User: The target is an NlpC/P60 domain-containing protein from Thioalkalivibrio, possibly just one domain of it.

Target sequence: MSPTPEAGLERSEVVLTALGHLDTPYQYGGTDATGLDCSALVQRAYREAGRAVPRTTRDQARAATRREGPPTPGDVVFFAINGNQIDHVGVYVGDGRFVHAPSARGQVRIEHLDNPYWAPRTRFAGHFFN

Starting nanobody, numbered sequentially: QVQLQQSGGGLVQAGGSLRLSCAASGRTSSIFIMGWFRQAPGKEREFVGGIFLGRSLTTYADSVRGRFTISRDDAKATVYLQMNSLKPEDTAVYYCATIGRDGVGRGVLGHMIWGQGTQVTVSS

Folding the sequences together gives this model.
């Protein structure tokens, strides 16, 4: 599906919101020790753009419209860290970089997709701008 | 609480340079992120680049990487977009934007605050 004019504005909001969370400490949610986890960051960024997305990484991966080709700012990138199943997600912000919230004890940070740790763990990019 | 006033822009020949300014007023001490966006006629608004002010960390869209540079002057609460090696496809209205907040700290974000837009026209 081709993007609409509104999608460009929504992508801008997702990108800036994700960048705006840099160095935010993780926080415990009402449910466990994770607080602001990787899928919650995506959910917050898309919520500011007026889009509701699923809470968990797995549900986000199932719901995302997969991108064919390189990611565009505002897309999300899915990773498999602990085995073969997707268990991590971040927001692509251009220049080969993504913003993500690591484990519950980390901070929101920016990483490069070419990083030797992240490159082999990258699975696909997608978006929720249907 | 925060307003953004843009300046700069105009008409320039391909290969030329321009510097855009985005001056913040109001509760400027709460600004920690600034983004640059652009919109060509009939096209969607797209991300150009951004700066996280706490560490002067920048990122850029692939189409402008190496040609555009974001910088800041904290004393003037102003962020700049230096555009070099301009091409006709850079023709657009350029916008700066930040995220407004009603409190202090980085954990709570409000909604986008946009500058008024600045026309950049690059002739061949």
């Amino acid at each position: 599906m081709s993007p609409t004019p509104e999608a460009g504005l929504e992508r801008s909001e997702v990108v800036l919101t994700a960048l705006g969370h840099l160095d935010t400490p993780y926080q415990y949610g009402g449910t466990d020790a994770t607080g602001l986890d990787c899928s919650a960051l995506v959910q917050r960024a898309y919520r500011e753009a007026g889009r509701a997305v699923p809470r968990t990484t797995r549900d986000q991966a199932r719901a995302a419209t997969r991108r064919e080709g390189p990611p565009t700012p505002g897309d999300v990138v899915f990773f498999a860290i602990n085995g073969n199943q997707i268990d991590h997600v971040g927001v692509y912000v251009g220049d080969g970089r993504f913003v993500h919230a690591p484990s519950a004890r980390g901070q929101v940070r920016i990483e490069h997709l070419d990083n030797p740790y992240w490159a082999p763990r990258t699975r696909f990019a997608g978006h929720f701008f249907n | 609480q925060v307003q953004l006033q843009q300046s700069g822009g105009g008409l320039v020949q391909a290969g030329g340079s321009l510097r855009l300014s985005c001056a913040a007023s109001g509760r400027t001490s709460s600004i920690f992120i600034m983004g640059w966006f652009r919109q060509a006629p009939g096209k969607e608004r797209e991300f150009v680049g951004g700066i996280f002010l706490g560490r002067s960390l920048t990122t850029y869209a692939d189409s402008v990487r190496g040609r555009f540079t974001i910088s800041r002057d904290d004393a003037k609460a102003t962020v700049y977009l230096q555009m070099n090696s301009l091409k006709p496809e850079d023709t657009a209205v350029y916008y700066c934007a930040t995220i407004g907040r009603d409190g202090v700290g980085r954990g709570v974000l409000g909604h986008m605050i946009w500058g008024q837009g600045t026309q950049v026209t690059v002739s061949s």

Advisor: All structures and outcomes here come from computational prediction, so real binding may differ.

User: Binder Ala97 and Gly110, in CDR3, graze target Leu16 and Glu48, respectively. If Ala97→Ser/Gly110→Ile were built, would it beat the starting design?

Advisor: Probably not; it is predicted to fall far short, with no reliable pose. Isoleucine may crowd a spot suited to something smaller, though either substitution could be responsible. The starting design remains the current lead, on which each variant is built.

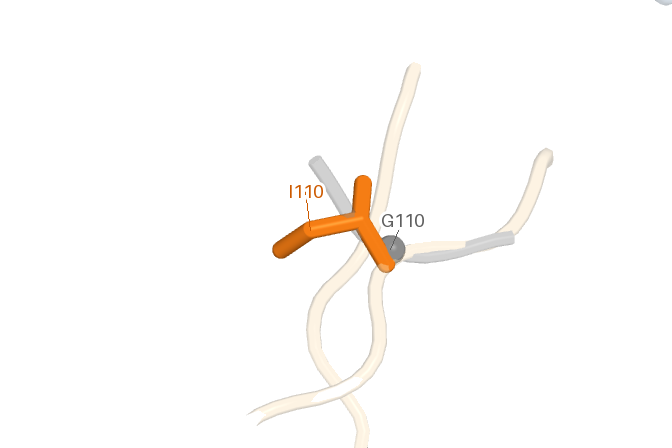
Gly110→Ile is laid onto the earlier pose, with old side chains gray, new ones orange and target residues blue, though none is close enough to appear here. Throughout, dashed lines are the polar contacts of just the one model drawn; a bond that most other predictions lack is treated as absent in the text.

User: Binder Gly35 in CDR1 brushes target Leu16, and Arg55 in CDR2 forms a salt bridge with target Asp23. Is binding impaired by Gly35→Glu/Arg55→Ile?

Advisor: Yes, severely, in the prediction, and no dependable complex emerges. Isoleucine cannot pair with a carboxylate, and glutamate may be too large and charged for its place beside a leucine.

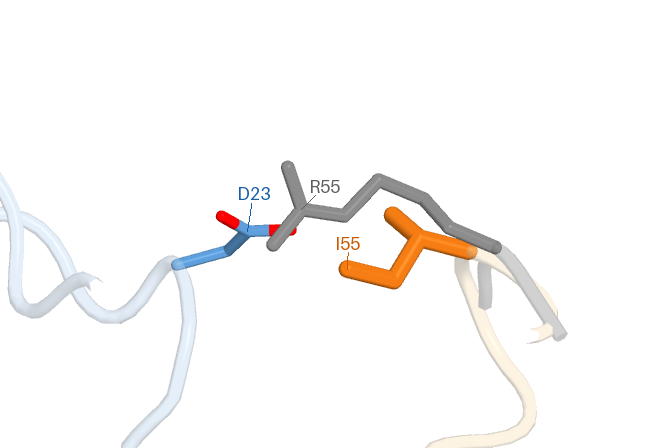
Arg55→Ile is overlaid on the earlier pose beside target Asp23.

User: In CDR2, binder Leu57 rests against target Ile110, and the backbone of Thr58 hydrogen-bonds to target Arg97. Does Leu57→Asp/Thr58→Phe make the binder stickier?

Advisor: No, it is expected to be less sticky. Asp57 finds no lasting partner and Phe58 only skims target Arg97. Binder Leu109 picks up target Arg44, but that apparently cannot replace a hydrophobic contact and a hydrogen bond.

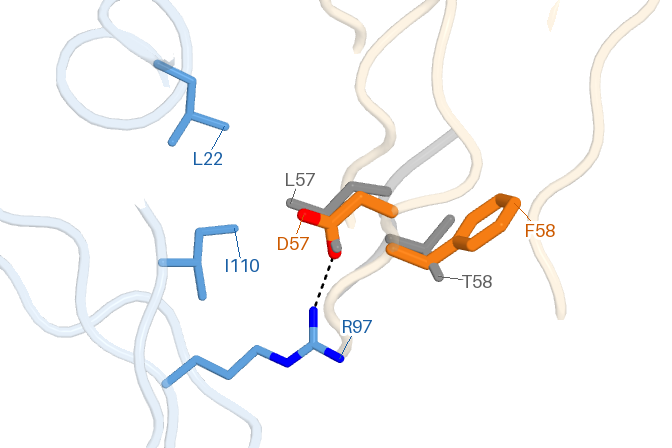
Leu57→Asp/Thr58→Phe is shown with target Leu22, Arg97 and Ile110.

User: Binder Thr59 hydrogen-bonds to the backbone of target Gly94, and Arg106 in CDR3 makes a salt bridge with target Asp23. Would Thr59→Trp/Arg106→Lys beat the current lead?

Advisor: Probably not; the prediction puts it far behind, without a trustworthy pose. Lysine keeps the charge, so I suspect the tryptophan, which replaces a small hydrogen-bonding side chain with a bulky ring, but this pair cannot prove it.

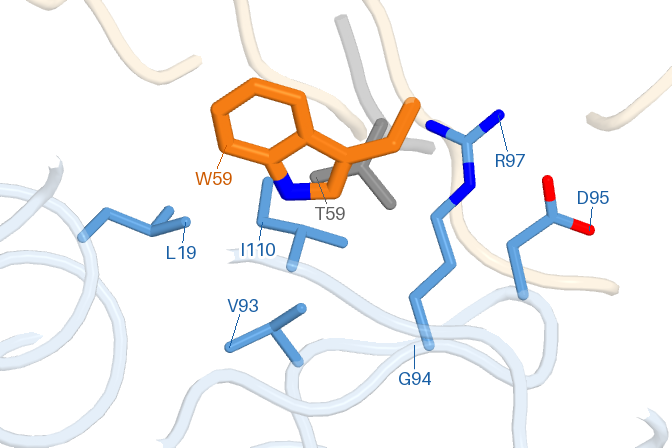
Thr59→Trp is shown near target Val93, Gly94, Asp95 and Arg97.

User: Binder Ala97 just reaches target Leu16, while Met112 in CDR3 lies against target Glu13 and Leu16. Does Ala97→Asp/Met112→Ile impair binding?

Advisor: Yes, the predicted loss is large, and the binder has no convincing placement. Isoleucine stays hydrophobic, whereas aspartate may bury a charge near target Leu16. Both polar replacements of binder Ala97 fare badly, though neither comes alone.

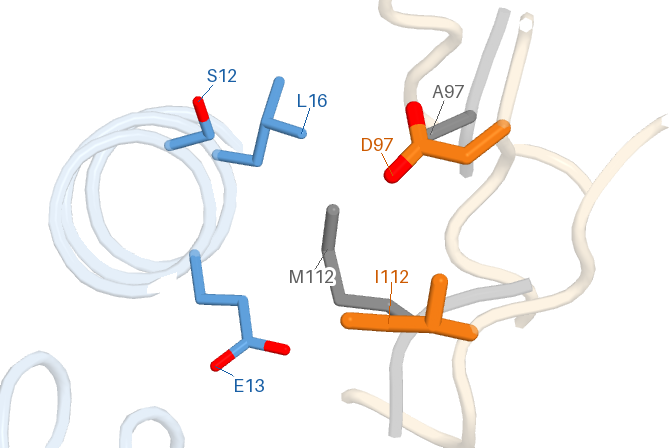
Met112→Ile/Ala97→Asp is shown with target Ser12, Glu13 and Leu16.

User: Binder Thr58 and Thr59 hydrogen-bond to target Arg97 and Gly94, respectively. Is Thr58→Ala/Thr59→Val any stickier?

Advisor: No, less sticky, according to the model. Ala58 hardly meets target Arg97, and Val59 nestles against target Val93, Gly94 and Arg97 without a hydrogen bond. Valine has threonine's shape but no hydroxyl, which suggests that packing alone is insufficient here.

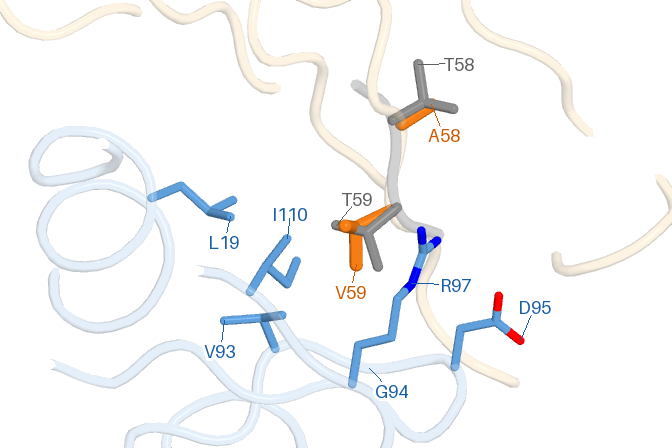
Thr59→Val/Thr58→Ala is shown near target Val93, Gly94 and Arg97.

User: Binder Leu109 covers target Thr17, Gly20 and His21, and Met112 meets target Glu13 and Leu16. Would a Leu109→Ile/Met112→Leu variant outdo the current lead?

Advisor: Probably not; it is expected to fall short. Leu112 keeps both of methionine's partners, but Ile109 leaves its helical patch and merely grazes target Arg44. Uncovering that patch is the likelier cost.

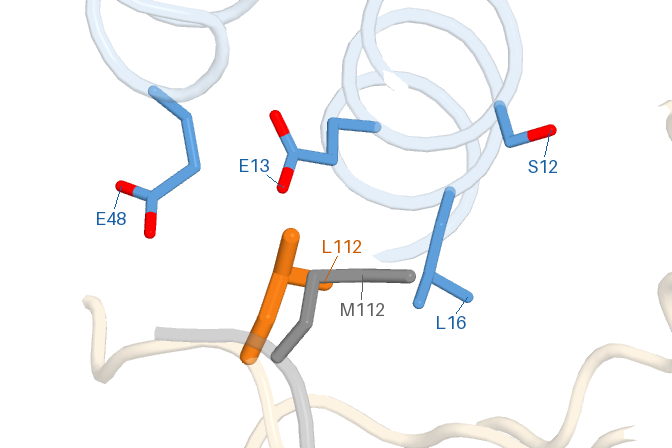
Met112→Leu is shown with target Ser12, Glu13, Leu16 and Glu48.

User: Binder Arg55 pairs with target Asp23, and Met112 sits on target Glu13 and Leu16. Is binding impaired by Arg55→Phe/Met112→Arg?

Advisor: Yes, heavily, by the prediction, with no settled pose. Arginine could in principle pair with target Glu13, but it also brings charge to hydrophobic Leu16, and phenylalanine gives up the salt bridge. Either could hurt.

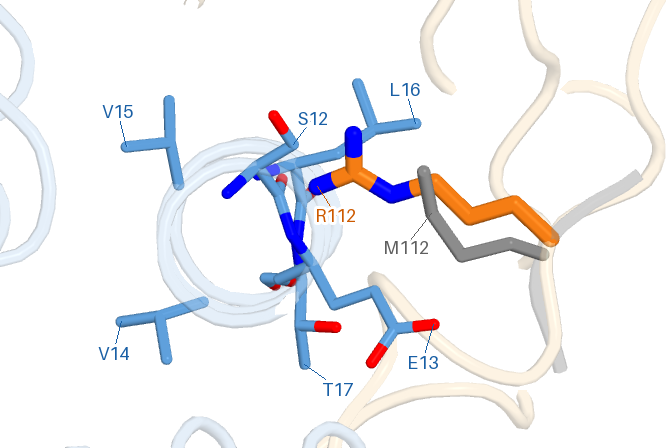
Met112→Arg is overlaid on the earlier pose beside target Ser12 through Thr17.

User: Binder Ile33 in CDR1 contacts target Leu16, Leu19 and Gly20, and Thr98 in CDR3 brushes that same Leu16. Does Ile33→Asp/Thr98→Trp make it stickier?

Advisor: No, it is modelled as less sticky. Neither new residue holds a contact, and the binder shifts. Its Phe52 moves from target Leu22 to Leu16 and Leu19, its Arg55 loses target Asp23, and its Ile99 loses target Thr17. A carboxylate probably suits this nonpolar face poorly, and tryptophan's bulk may contribute.

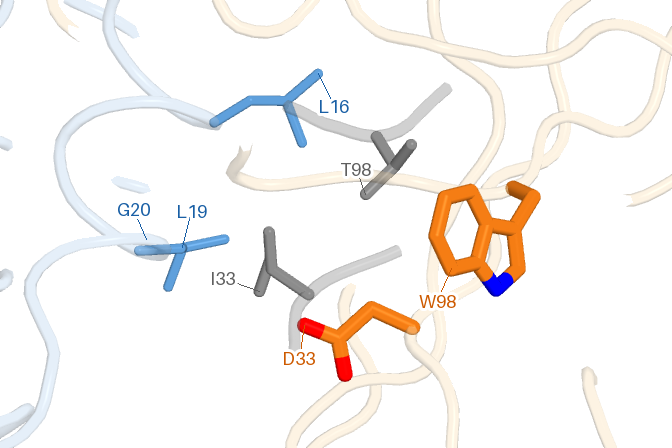
Ile33→Asp/Thr98→Trp is shown with target Leu16, Leu19 and Gly20.

User: Binder Ile99 in CDR3 touches target Leu16 and Thr17, Gly110 grazes target Glu48, and Met112 meets target Glu13 and Leu16. Would Ile99→Tyr/Gly110→Ser/Met112→Ile beat the current lead?

Advisor: Most likely, yes; it is predicted to bind better and becomes the current lead. Tyr99 keeps isoleucine's partners, adds target Gly20, His21 and Glu48, and hydrogen-bonds to His21. Binder Arg101 replaces Leu109 against that histidine, while Ser110 and Ile112 keep their predecessors' contacts. Tyrosine's broad ring and polar tip plausibly drive the gain, though three residues change together. Ile112 is evidently tolerable, pointing to Asp97 as the earlier problem.

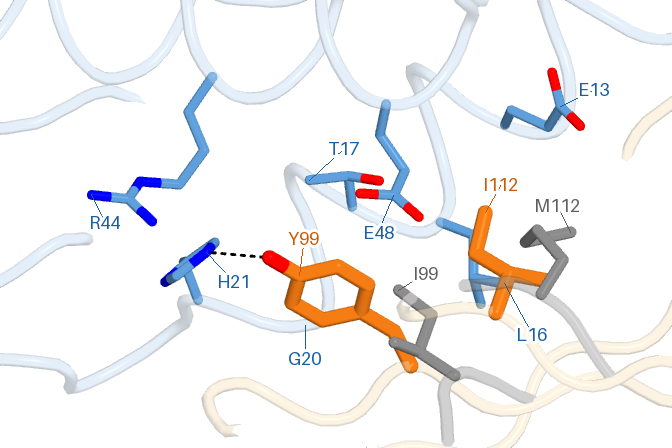
Ile99→Tyr/Met112→Ile is shown with target Glu13, Leu16, Thr17, Gly20, His21 and Glu48.

User: Binder Ile33 lies against target Leu16, Leu19 and Gly20, while Val108 in CDR3 has no regular partner. Does Ile33→Ala/Val108→Thr impair binding?

Advisor: Not at all; predicted binding is enhanced, making this the current lead. Ala33 touches only target Leu19, and Thr108 makes no lasting contact. Binder Phe32 settles against target Gly20, while Phe47 loses target Leu19. These contacts don't explain the gain, but position 33 apparently needs no bulk.

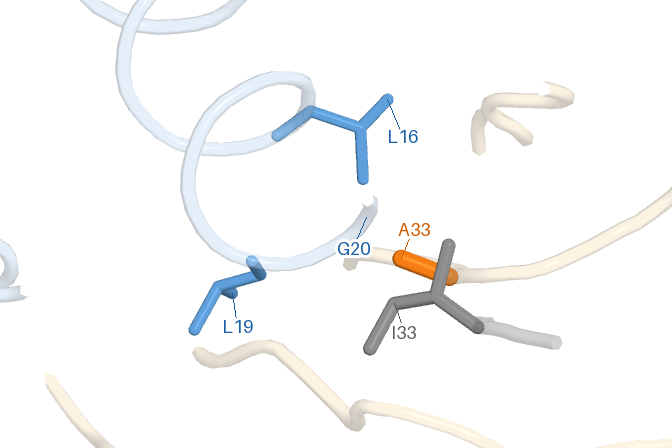
Ile33→Ala is shown with target Leu16, Leu19 and Gly20.

User: Binder Phe52 rests on target Leu22 and Asp23, and Thr58 bonds through its backbone to target Arg97. Binder Tyr99 spans target Leu16, Thr17, Gly20, His21 and Glu48. Is Phe52→Tyr/Thr58→His/Tyr99→Asp stickier?

Advisor: No, less sticky in the prediction. Tyr52 adds hydrogen bonds to target Asp23 and the Leu22 backbone, and His58 keeps the backbone bond. However, Asp99 only skims target Leu16 and Gly20, binder Arg101 loses its bond to target Leu22, and Ile112 loses target Glu48. Removing the ring at 99 probably outweighs the additions.

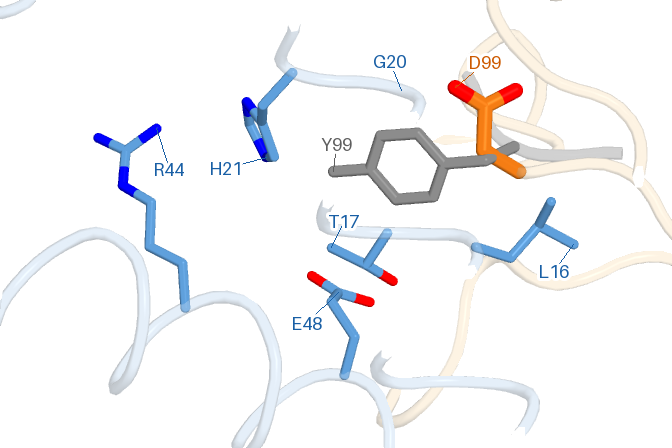
Tyr99→Asp is shown near target Leu16, Gly20, His21 and Glu48.

User: Binder Arg101 hydrogen-bonds to the backbone of target Gly20 and Leu22 and leans on His21. Binder Ile112 contacts target Glu13, Leu16 and Glu48. Would Arg101→Leu/Ile112→Asn come out ahead?

Advisor: Probably not; it is expected to trail badly, with no credible pose. Leucine's side chain cannot make hydrogen bonds, and asparagine is a poor cover for target Leu16, so both may contribute.

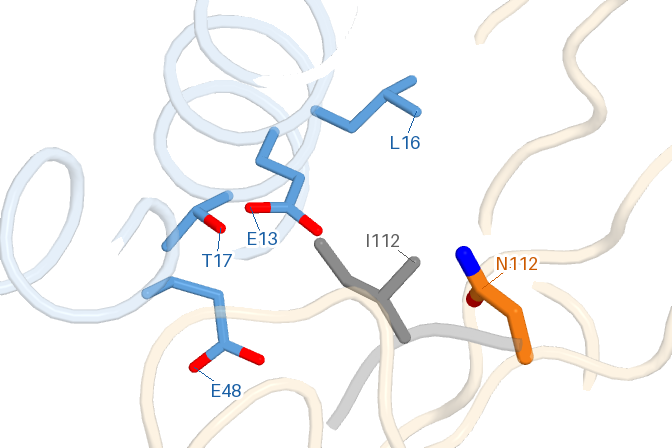
Ile112→Asn is shown with target Glu13, Leu16, Thr17 and Glu48.

User: Binder Phe32 sits on target Gly20, and Tyr99 stretches from target Leu16 to Glu48, hydrogen-bonding to His21. Is binding impaired by Phe32→Trp/Tyr99→Gln?

Advisor: Yes, it is predicted to be impaired. Trp32 still reaches only target Gly20. Gln99 touches target Leu16 and Thr17, hydrogen-bonding to the latter, while binder Arg101 comes off target His21 and Ile112 off target Glu48. A hydrogen bond seemingly cannot replace the ring's coverage.

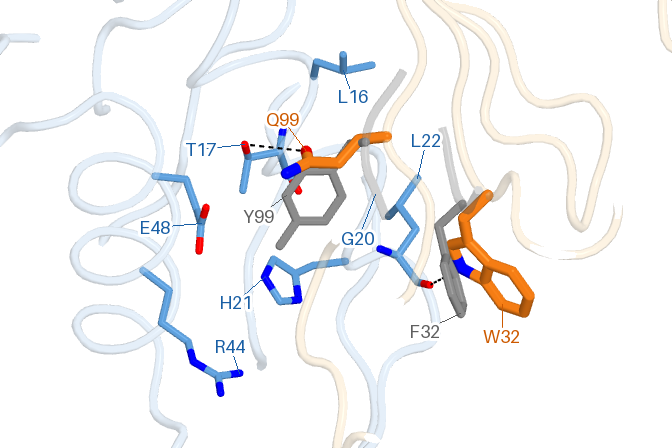
Tyr99→Gln/Phe32→Trp is shown near target Leu16, Thr17, Gly20 and His21.

User: Binder Tyr99 and Arg101 both touch target His21, the tyrosine also covering the neighboring helix and the arginine bonding to the target backbone. Does Tyr99→Leu/Arg101→Gly make it stickier?

Advisor: No, the model makes it far less sticky. Leu99 reaches only target Leu16 and Thr17, and Gly101 holds nothing. Binder Phe32 also loses target Gly20, and Ile112 loses target Glu48. Hydrophobicity alone seems inadequate at 99, and glycine may loosen the loop.

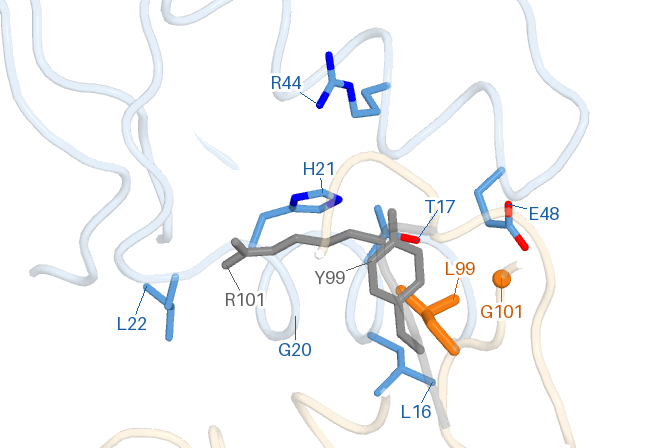
Tyr99→Leu/Arg101→Gly is shown near target Leu16, Thr17, Gly20, His21 and Leu22.

User: In CDR2, binder Gly50 just reaches target Leu19, and Leu57 meets target Ile110. Would Gly50→Ile/Leu57→Ile beat the current lead?

Advisor: Probably not; predicted binding is much weaker. Ile57 keeps its partner, but Ile50 lands on target Leu16 and the pose shifts. Binder Ala33 and Thr59 lose target Leu19, and Phe47 loses target Val15, while Phe52 gains target Leu19 and Leu109 gains target Glu13. The added bulk at 50 likely wedges the binder out of place.

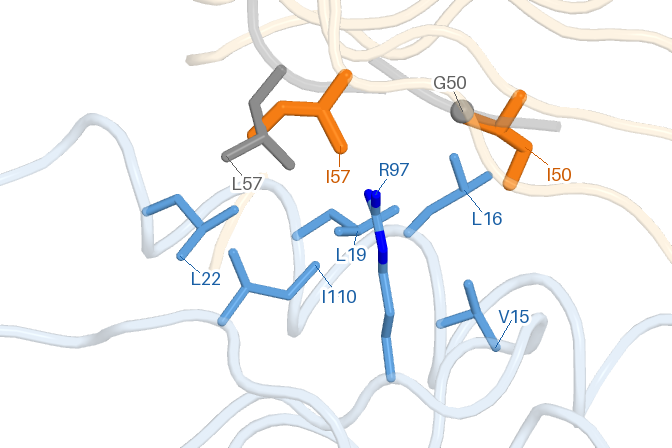
Leu57→Ile/Gly50→Ile is shown near target Val15, Leu16, Leu19 and Ile110.

User: Binder Phe32 rests on target Gly20, and Asp102 in CDR3 has no consistent partner. Does Phe32→Leu/Asp102→Arg impair binding?

Advisor: Not at all; it is expected to improve, and this becomes the current lead. Leu32 keeps target Gly20, and Arg102 has no stable contact. Binder Ser110 and the His111 backbone now hydrogen-bond to target Glu48. Meanwhile, binder Arg101 lets go of target Gly20 and His21, and Arg65 stops packing against target Asp95. CDR3 may settle differently, or the added positive charge may suit the target's acidic residues, but neither substitution is isolated.

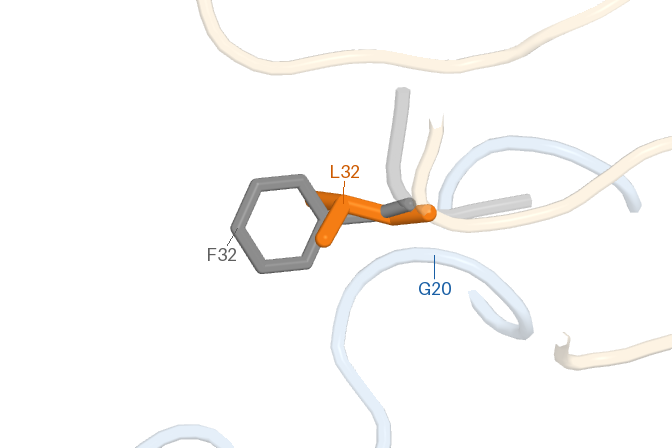
Phe32→Leu is shown beside target Gly20.

User: Binder Gly35 lightly touches target Leu16, and Ser110 hydrogen-bonds to target Glu48. Is Gly35→Asn/Ser110→Thr stickier?

Advisor: No, far less sticky by prediction, with no reliable pose. Position 35 may lack room for a side chain, and position 110 may not tolerate branching. Both ideas fit the earlier Glu35 and Ile110 variants, though neither is established.

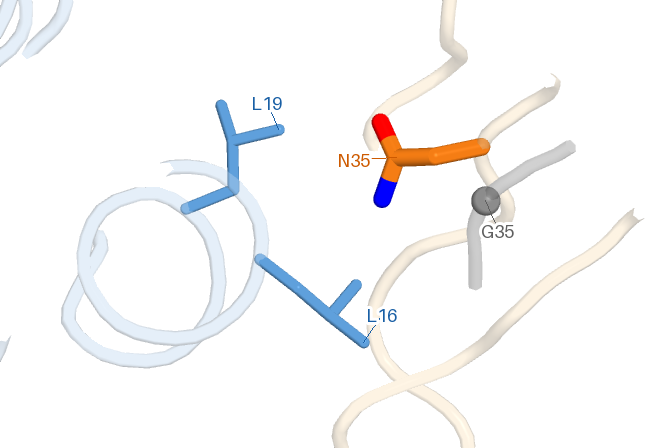
Gly35→Asn is shown with target Leu16 and Leu19.

User: Which design is best overall, and what does this target want?

Advisor: The best carries Phe32→Leu/Ile33→Ala/Ile99→Tyr/Asp102→Arg/Val108→Thr/Gly110→Ser/Met112→Ile. It is predicted to bind far better than the start, with a confidently modelled interface.

Final sequence: QVQLQQSGGGLVQAGGSLRLSCAASGRTSSILAMGWFRQAPGKEREFVGGIFLGRSLTTYADSVRGRFTISRDDAKATVYLQMNSLKPEDTAVYYCATYGRRGVGRGTLSHIIWGQGTQVTVSS

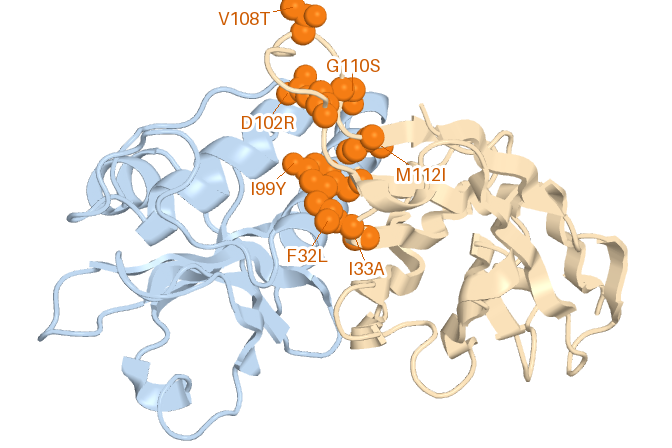
The final complex has the target in pale blue, the binder in pale orange and the changed side chains as orange spheres.

The predictions favor mostly nonpolar cover for the target helix around Leu16, Leu19 and Gly20. Binder Tyr99 supplies a broad ring that also hydrogen-bonds to target His21, supported by Leu32, a small Ala33 and a hydrophobic Ile112. Framework residues Phe37, Phe47 and Trp114 extend that cover toward target Leu9, while Phe52 and Leu57 meet target Leu22 and Ile110.

Around this core, they favor polar partners: binder Arg55 for target Asp23, Arg65 and the Tyr60 backbone for target Asp95, the Thr58 backbone for target Arg97, Thr59 for the backbone of target Val93 and Gly94, and Ser110 and the His111 backbone for target Glu48.

They disfavor enlarging binder Gly35 or Gly50, branching at 110, acidic residues at 33, 57 or 97, polar residues at 112, and giving up Arg55, Thr59, Tyr99 or Arg101. Since every variant combines substitutions, these preferences remain inferences.